Q: A phenylalanine on one strand of the target touches both chains of this antibody Fv. The target is a DUF6894 domain-containing protein from the Rhizobium/Agrobacterium group.

Target: MTAFYFKVIDNDGTIPADDAFEFPDLIAAIRQAKIVLAEMALDGLPQAPVEALEIEVQNADHRPVVRMKLELKIQWSTA

Starting Fv: VH: EVQLVQSGAEVKKPGASVKVSCKASGYTFTDYVLHWVRQAPGQGLEWIGGINPDVNGKFYRRKFQGRVTMTADTSTSTVYMELSSLRSEDTAVYYCARFPRPGIYKEAYWGQGTLVTVSS VL: DVQVTQSPSSLSASVGDRVTITCRSSQSHQLSSSEKFLSWYLHKPGKAPQLLIYEASNRASGVPDRFSGSGSGTDFTLTISSLQPEDFATYYCQQLVLSIYTFGQGTKVEIK

The predicted pose of the binder on its target:
Amino acid sequence: MTAFYFKVIDNDGTIPADDAFEFPDLIAAIRQAKIVLAEMALDGLPQAPVEALEIEVQNADHRPVVRMKLELKIQWSTA
Amino acid sequence: EVQLVQSGAEVKKPGASVKVSCKASGYTFTDYVLHWVRQAPGQGLEWIGGINPDVNGKFYRRKFQGRVTMTADTSTSTVYMELSSLRSEDTAVYYCARFPRPGIYKEAYWGQGTLVTVSS
Amino acid sequence: DVQVTQSPSSLSASVGDRVTITCRSSQSHQLSSSEKFLSWYLHKPGKAPQLLIYEASNRASGVPDRFSGSGSGTDFTLTISSLQPEDFATYYCQQLVLSIYTFGQGTKVEIK
Repeated sequence: MTAFYFKVIDNDGTIPADDAFEFPDLIAAIRQAKIVLAEMALDGLPQAPVEALEIEVQNADHRPVVRMKLELKIQWSTA
Repeated sequence: EVQLVQSGAEVKKPGASVKVSCKASGYTFTDYVLHWVRQAPGQGLEWIGGINPDVNGKFYRRKFQGRVTMTADTSTSTVYMELSSLRSEDTAVYYCARFPRPGIYKEAYWGQGTLVTVSS
Repeated sequence: DVQVTQSPSSLSASVGDRVTITCRSSQSHQLSSSEKFLSWYLHKPGKAPQLLIYEASNRASGVPDRFSGSGSGTDFTLTISSLQPEDFATYYCQQLVLSIYTFGQGTKVEIK
């Protein structure tokens, strides 16, 4: 089990990487970060045409090891 | 019929450890995080932490970090919470629970509670 | 750690009264993608908590229409439009931030 931290960024601000989460490895941490992205997307993706939600996974030393970005783009059809 | 069935009441001395179990049934065990919440006499609900059996991920409230350990046994669909270095203020009813997840499901399920008493 | 403060801590009311309970989060910023990660629970002694409201405003299954939730970001409200005898209990809000759950301290609703 190793500690990881999640920093979350969207167009409006940042949730800092304050709380540690324990996972057996980075792959497990990435799977949990995907779950967090999905939860946040279902709540508030997005009021704007281009909205981005990003999670940075940090290792036990608070060093970034993975970034994941979810982006919604709406392109209107030309009639 | 989702059910969360907890182990029975425990009486412990200060400095000991307690391990409470929560057996889940009626759903796919690895699809949901199980949480632990306690309520001391005269106090409110306090979230202790949670375990995601799918990724073996564990999430602890900072004040419990270092004293709490959560484990999951997927073969028995059971989660365990162990609290060490017990003090009298750890006397509480301990609940396991499954909380609603944003946009995914809207139900909460709670175990029946386990009274842990820490006394000299 | 995020702190969640309920107001009032207790109140006395009569059957039929309109009751309003507020919940305020100390979270230093709010993401538009997590503005509604708040639930409300009812809790009676000797029983497990009961979910009333999820995602700030949605009633859980079987919860009567007199219960309603509103708010987003840092400020949330539970309203009981006409208090019934079974509604005398302690109410808790619960906020989710990055897989960490925080309960408010509780609001005890007592019979006047």

How are substitutions judged?

A: Structures and outcomes alike are computed from a modelled interface, not measured. Each trial modifies the incumbent, the best design so far, and is compared with it. Binder residues are marked VH or VL, and unmarked ones, like that Phe21, are the target's. Numbering is sequential along each chain.

Q: VL Ser33, in CDR-L1, rests against Met40 and Leu53. Categorise VL S33A: affinity-enhancing, affinity-reducing or affinity-neutral.

A: Affinity-reducing, by prediction. The variant has no reliable pose, so its contacts can't explain why.

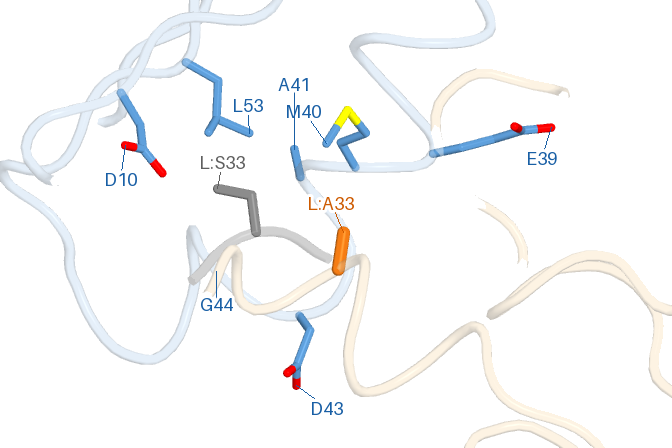
VL S33A, old side chain gray and new orange, with target residues including Met40 and Leu53 in blue. Only one of the repeated predictions is pictured each time, with dashes for its possible hydrogen bonds; the discussion ignores those that don't recur across predictions.

Q: VH Phe59, in CDR-H2, meets Phe21, Phe23 and Gln32. I only have budget for predicted improvements. Does VH F59L qualify?

A: It doesn't; predicted binding goes down. The pose becomes uncertain, perhaps because leucine can't replace a flat ring beside two phenylalanines.

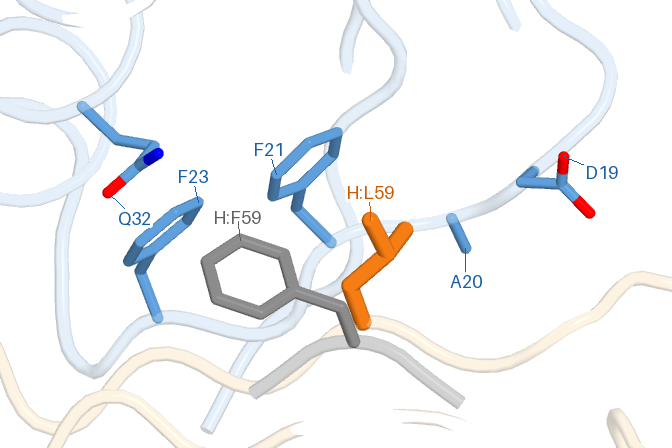
VH F59L with target Phe21, Phe23 and Gln32.

Q: VH Gly57 grazes Glu22 and Phe23, while VL Leu98 contacts Val8 and Ile15. What are VH G57Y and VL L98F together likely to do to binding?

A: Likely diminish it, the prediction says. No dependable pose emerges. Added bulk may be responsible, but neither substitution is isolated.

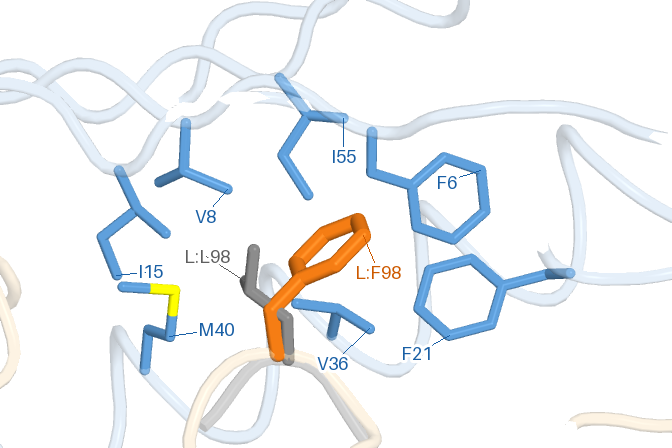
VL L98F, laid onto the earlier pose, with target Phe6, Val8, Ile15 and Phe21.

Q: After VL S33I, replacing the serine against Met40 and Leu53, how well is the Fv expected to bind?

A: Probably about as well as before. The isoleucine finds no consistent contact, and VL Leu31 loses Thr14. The contacts don't explain why isoleucine is tolerated when alanine isn't.

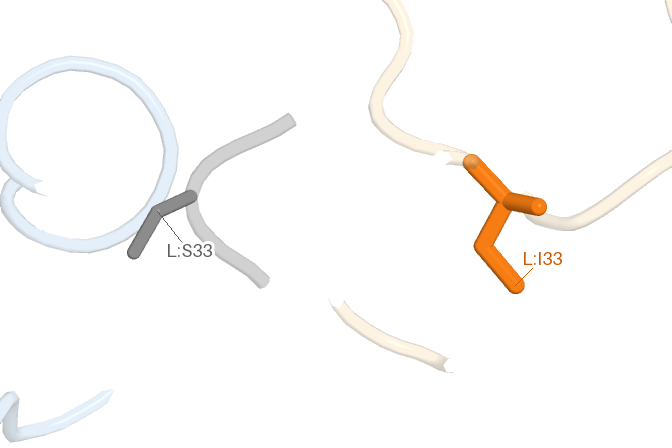
VL S33I, with the old binder laid onto the new pose.

Q: VH Val55 sits against Phe23, Ala28 and Arg31. How would you categorise VH V55W?

A: Predicted to be affinity-reducing. The Fv can't be placed confidently; tryptophan may be too large for this spot between strand and helix.

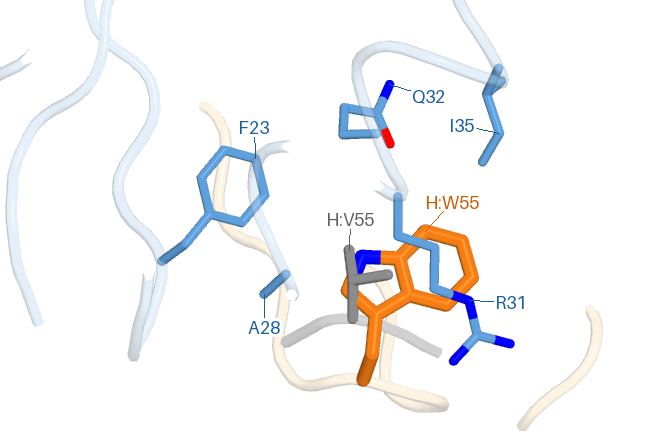
VH V55W with target Phe23, Ala28 and Arg31.

Q: VH Asn52 hydrogen-bonds to Gln32, and VH Gly103 brushes Leu42. Does VH N52R with VH G103V qualify for my budget?

A: It doesn't; computed binding falls. The pose is unresolved. A long, positive arginine near Arg31 could be unfavorable, though the valine may contribute.

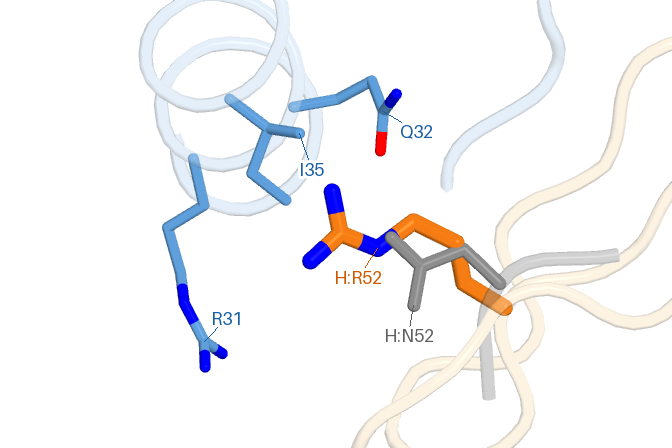
VH N52R, laid onto the earlier pose, with target Arg31, Gln32 and Ile35.

Q: What's VH G103Y alone likely to do, at that CDR-H3 glycine skimming Leu42?

A: Likely nothing to predicted binding. Tyrosine lies against Leu42 and Asp43 and hydrogen-bonds to the latter, so extra contacts needn't bring a gain.

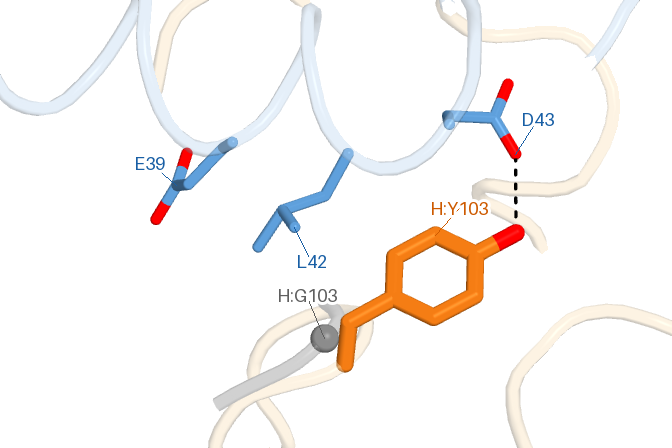
VH G103Y with target Glu39, Leu42 and Asp43.

Q: VL Phe37 leans on Met40 and Asp43. After VL F37L, how good is modelled binding?

A: Probably about the same. Leucine keeps Asp43 but loses Met40, while VL Ser32 gains a hydrogen bond to Asp10. The ring seems dispensable.

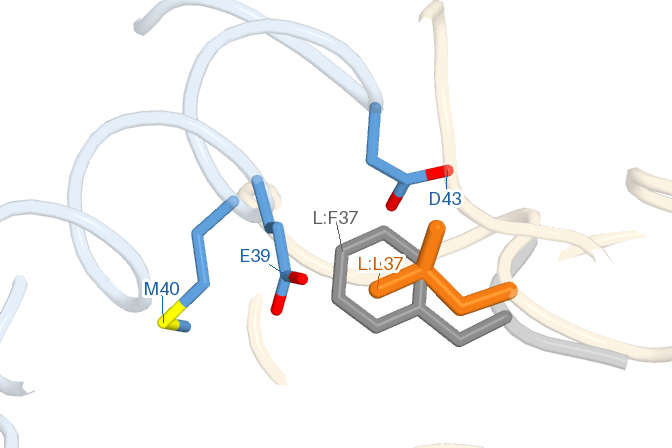
VL F37L with target Glu39, Met40 and Asp43.

Q: Take the glycine grazing Glu22 and Phe23, and the serine on Met40 and Leu53. Categorise VH G57S plus VL S33D.

A: Affinity-reducing in the prediction, with no trustworthy pose. Asp10 and Asp43 might repel the new aspartate, but losing the glycine could also matter.

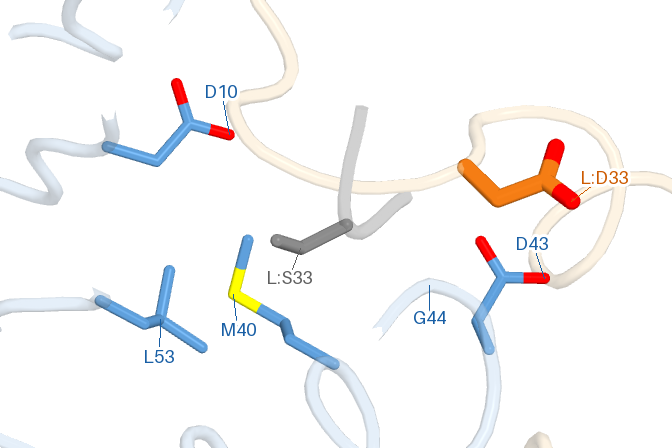
VL S33D, laid onto the earlier pose, with target Asp10, Met40 and Asp43.

Q: VL Ser32 hydrogen-bonds to Asp10 and Asp12, next to VL Ser33 on Met40 and Leu53. Does VL S32A with VL S33I earn my budget?

A: It doesn't; predicted binding is flat, and the start remains the incumbent. Neither new residue holds a stable contact, VL Leu31 loses Val8, and VL Ser34 loses its backbone hydrogen bond to Asp43. Why this costs so little is unclear.

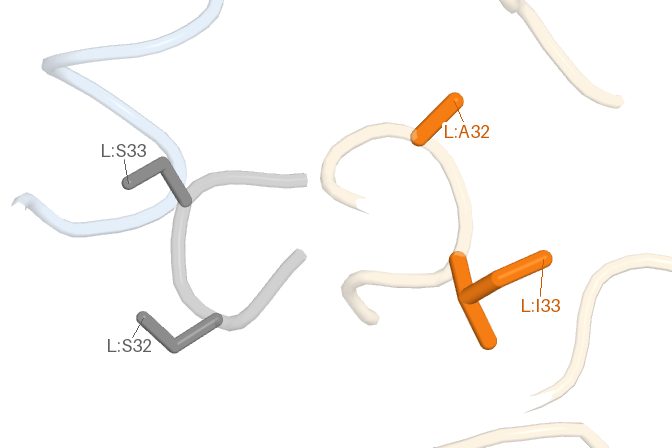
VL S32A and VL S33I, with the old binder laid onto the new pose.

Q: VL Leu98, in CDR-L3, touches Val8 and Ile15. What's VL L98V likely to do to binding?

A: Likely enhance it greatly, by prediction, making this the incumbent. Valine keeps both contacts and adds Phe6 and Phe21. Its shorter, branched side chain probably seats better against these hydrophobic strands.

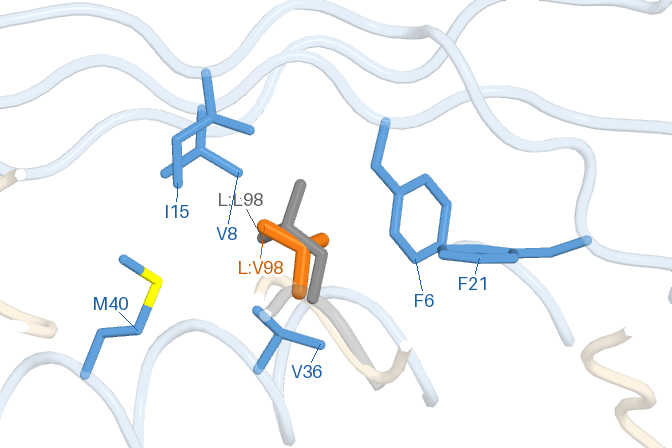
VL L98V with target Phe6, Val8, Ile15 and Phe21.

Q: VH Gly103 still only brushes Leu42. After VH G103E, how well is the Fv predicted to bind?

A: Probably about as well as the incumbent, which stays. Glutamate rests on Leu42, but as with tyrosine, that contact seems to add little.

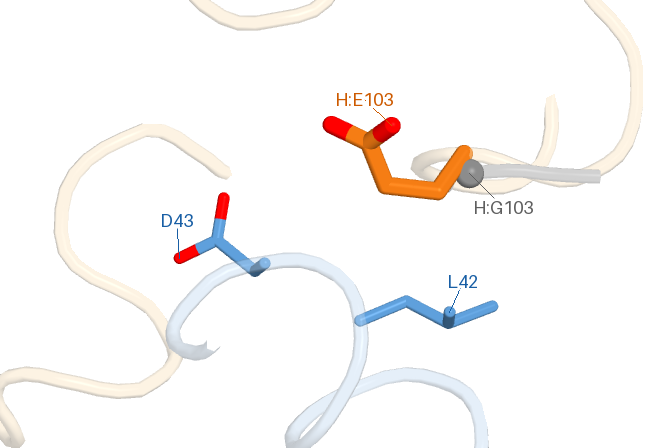
VH G103E with target Leu42 and Asp43.

Q: VH Asn56 touches Pro24, and VL Glu35 makes a backbone hydrogen bond to Asp43. Categorise VH N56D plus VL E35D.

A: Affinity-enhancing, as computed, and both are carried forward. The aspartates keep those contacts, although VL Asp35 puts a like charge near Asp43. Elsewhere, VH Val55 picks up Ala28, VL Ser34 meets Met40 and VL Ser32 gains a backbone hydrogen bond to Asp12, while VH Tyr60 loses Glu22. The benefit may come from loops settling differently, and neither substitution can take sole credit.

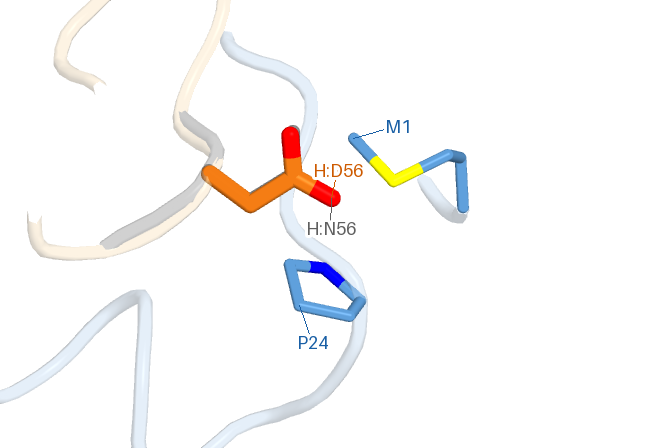
VH N56D with target Met1 and Pro24.

Q: In this incumbent, VH Phe59 still meets Phe21, Phe23 and Gln32. Does VH F59L qualify for my budget here?

A: It doesn't; predicted binding drops sharply. Leucine keeps only Phe21. VL Ser99 gains contact with Phe21, but VL Val98 loses it, and VH Ile104 loses Leu42. The ring apparently spans strand and helix in a way leucine can't.

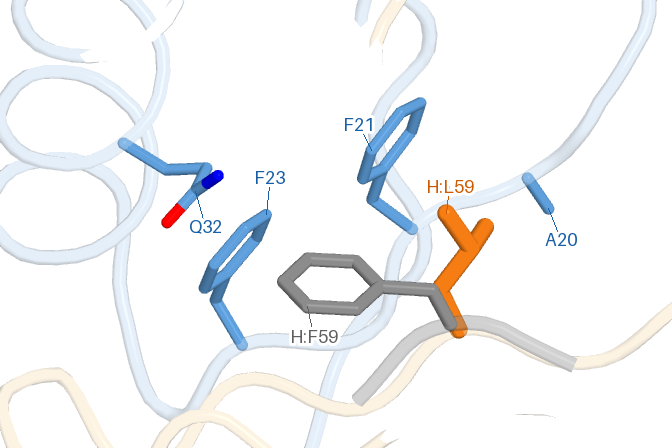
VH F59L with target Ala20, Phe21, Phe23 and Gln32.

Q: VH Asp54 holds Arg31 by a salt bridge and a backbone hydrogen bond, and VH Ile104 rests on Leu42. What are VH D54V and VH I104M together likely to do?

A: Likely diminish modelled binding. Valine hardly reaches Arg31, and methionine only skims Leu42. Losing the charge pair is a plausible cause, but the two effects can't be separated.

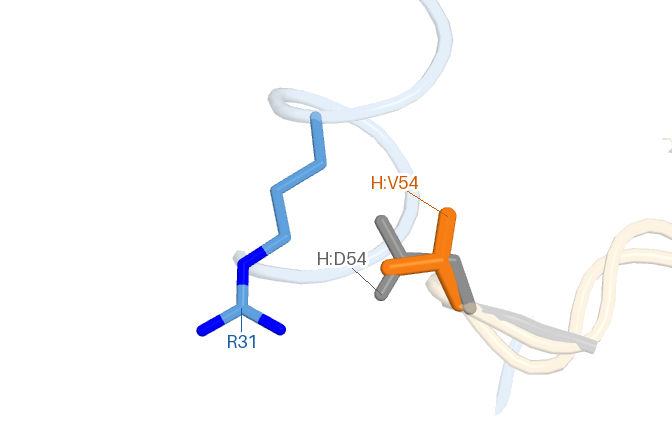
VH D54V with target Arg31.

Q: VL Ser99 now makes only glancing contact with Phe21, Gln32 and Val36. After VL S99L, how well is the Fv expected to bind?

A: Probably far better than before, so this becomes the incumbent. Leucine nestles against all three and Phe6, and VH Gln65 gains a hydrogen bond to Glu22. The leucine likely fills a largely hydrophobic gap between strands and helix that serine leaves open.

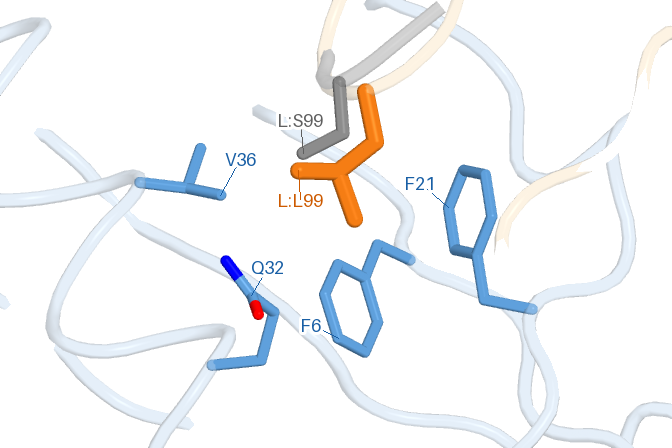
VL S99L with target Phe6, Phe21, Gln32 and Val36.

Q: VH Val55 lies against Phe23, Ala28 and Arg31. Categorise VH V55Y.

A: Predicted to be affinity-reducing. Tyrosine keeps those partners, adds Gln32 and Ile35, and hydrogen-bonds to Gln32. CDR-L1 gains contacts with Glu39, Asp43 and Gly44, and VL Glu55 no longer sits close to Asp43, yet VL Val98 loses Val8. Considering tryptophan too, a large ring here may disturb the overall fit.

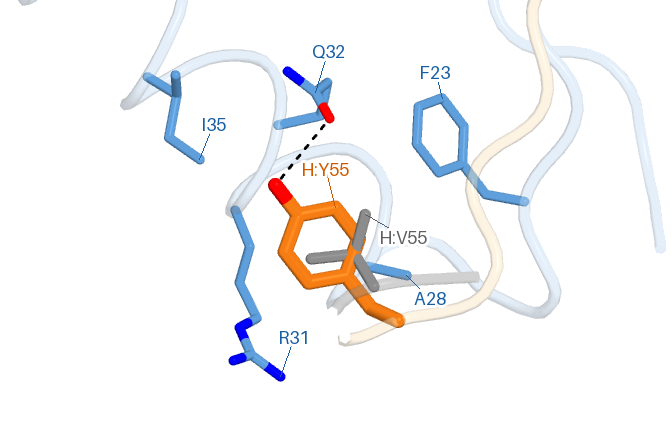
VH V55Y with target Phe23, Ala28, Arg31, Gln32 and Ile35.

Q: Which design is best overall?

A: The one carrying VH N56D with VL E35D, L98V and S99L. Its predicted binding is far better than the start's, and its interface is confidently modelled.

Final Fv: VH: EVQLVQSGAEVKKPGASVKVSCKASGYTFTDYVLHWVRQAPGQGLEWIGGINPDVDGKFYRRKFQGRVTMTADTSTSTVYMELSSLRSEDTAVYYCARFPRPGIYKEAYWGQGTLVTVSS VL: DVQVTQSPSSLSASVGDRVTITCRSSQSHQLSSSDKFLSWYLHKPGKAPQLLIYEASNRASGVPDRFSGSGSGTDFTLTISSLQPEDFATYYCQQLVVLIYTFGQGTKVEIK

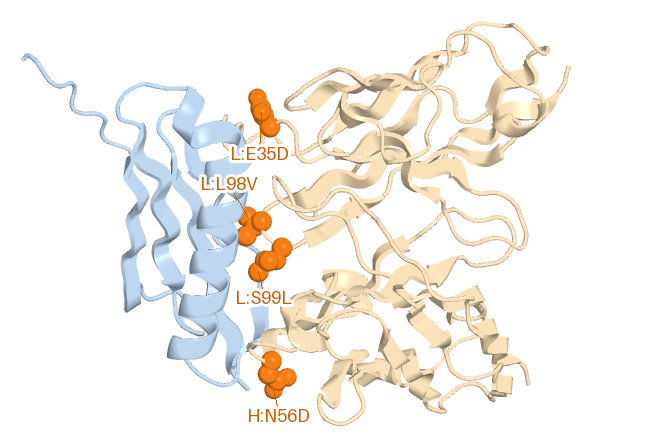
The whole final complex, target pale blue and binder pale orange, with side chains that differ from the start as orange spheres.

Q: What does this target want from a binder?

A: The predictions favor closely fitted hydrophobic side chains around Phe21: a compact valine at VL 98, a leucine at VL 99 reaching Phe6 and Val36, an aromatic ring at VH 59, and a small valine at VH 55.

Polar contacts surround that core. VH Asp54 pairs with Arg31, VH Asn52 with Gln32, VH Arg62 with Asp19 and VH Arg101 with Glu39, though no trial isolates their value. Aspartates at VH 56 and VL 35 are favored as a pair.

The predictions argue against large rings at VH 55, leucine at VH 59 and alanine at VL 33. Phenylalanine at VL 98 and aspartate at VL 33 are suspect, but only from paired substitutions. Extra contacts at VH 103 bring no predicted gain, so fit around Phe21 appears to matter more than simply touching more of the target.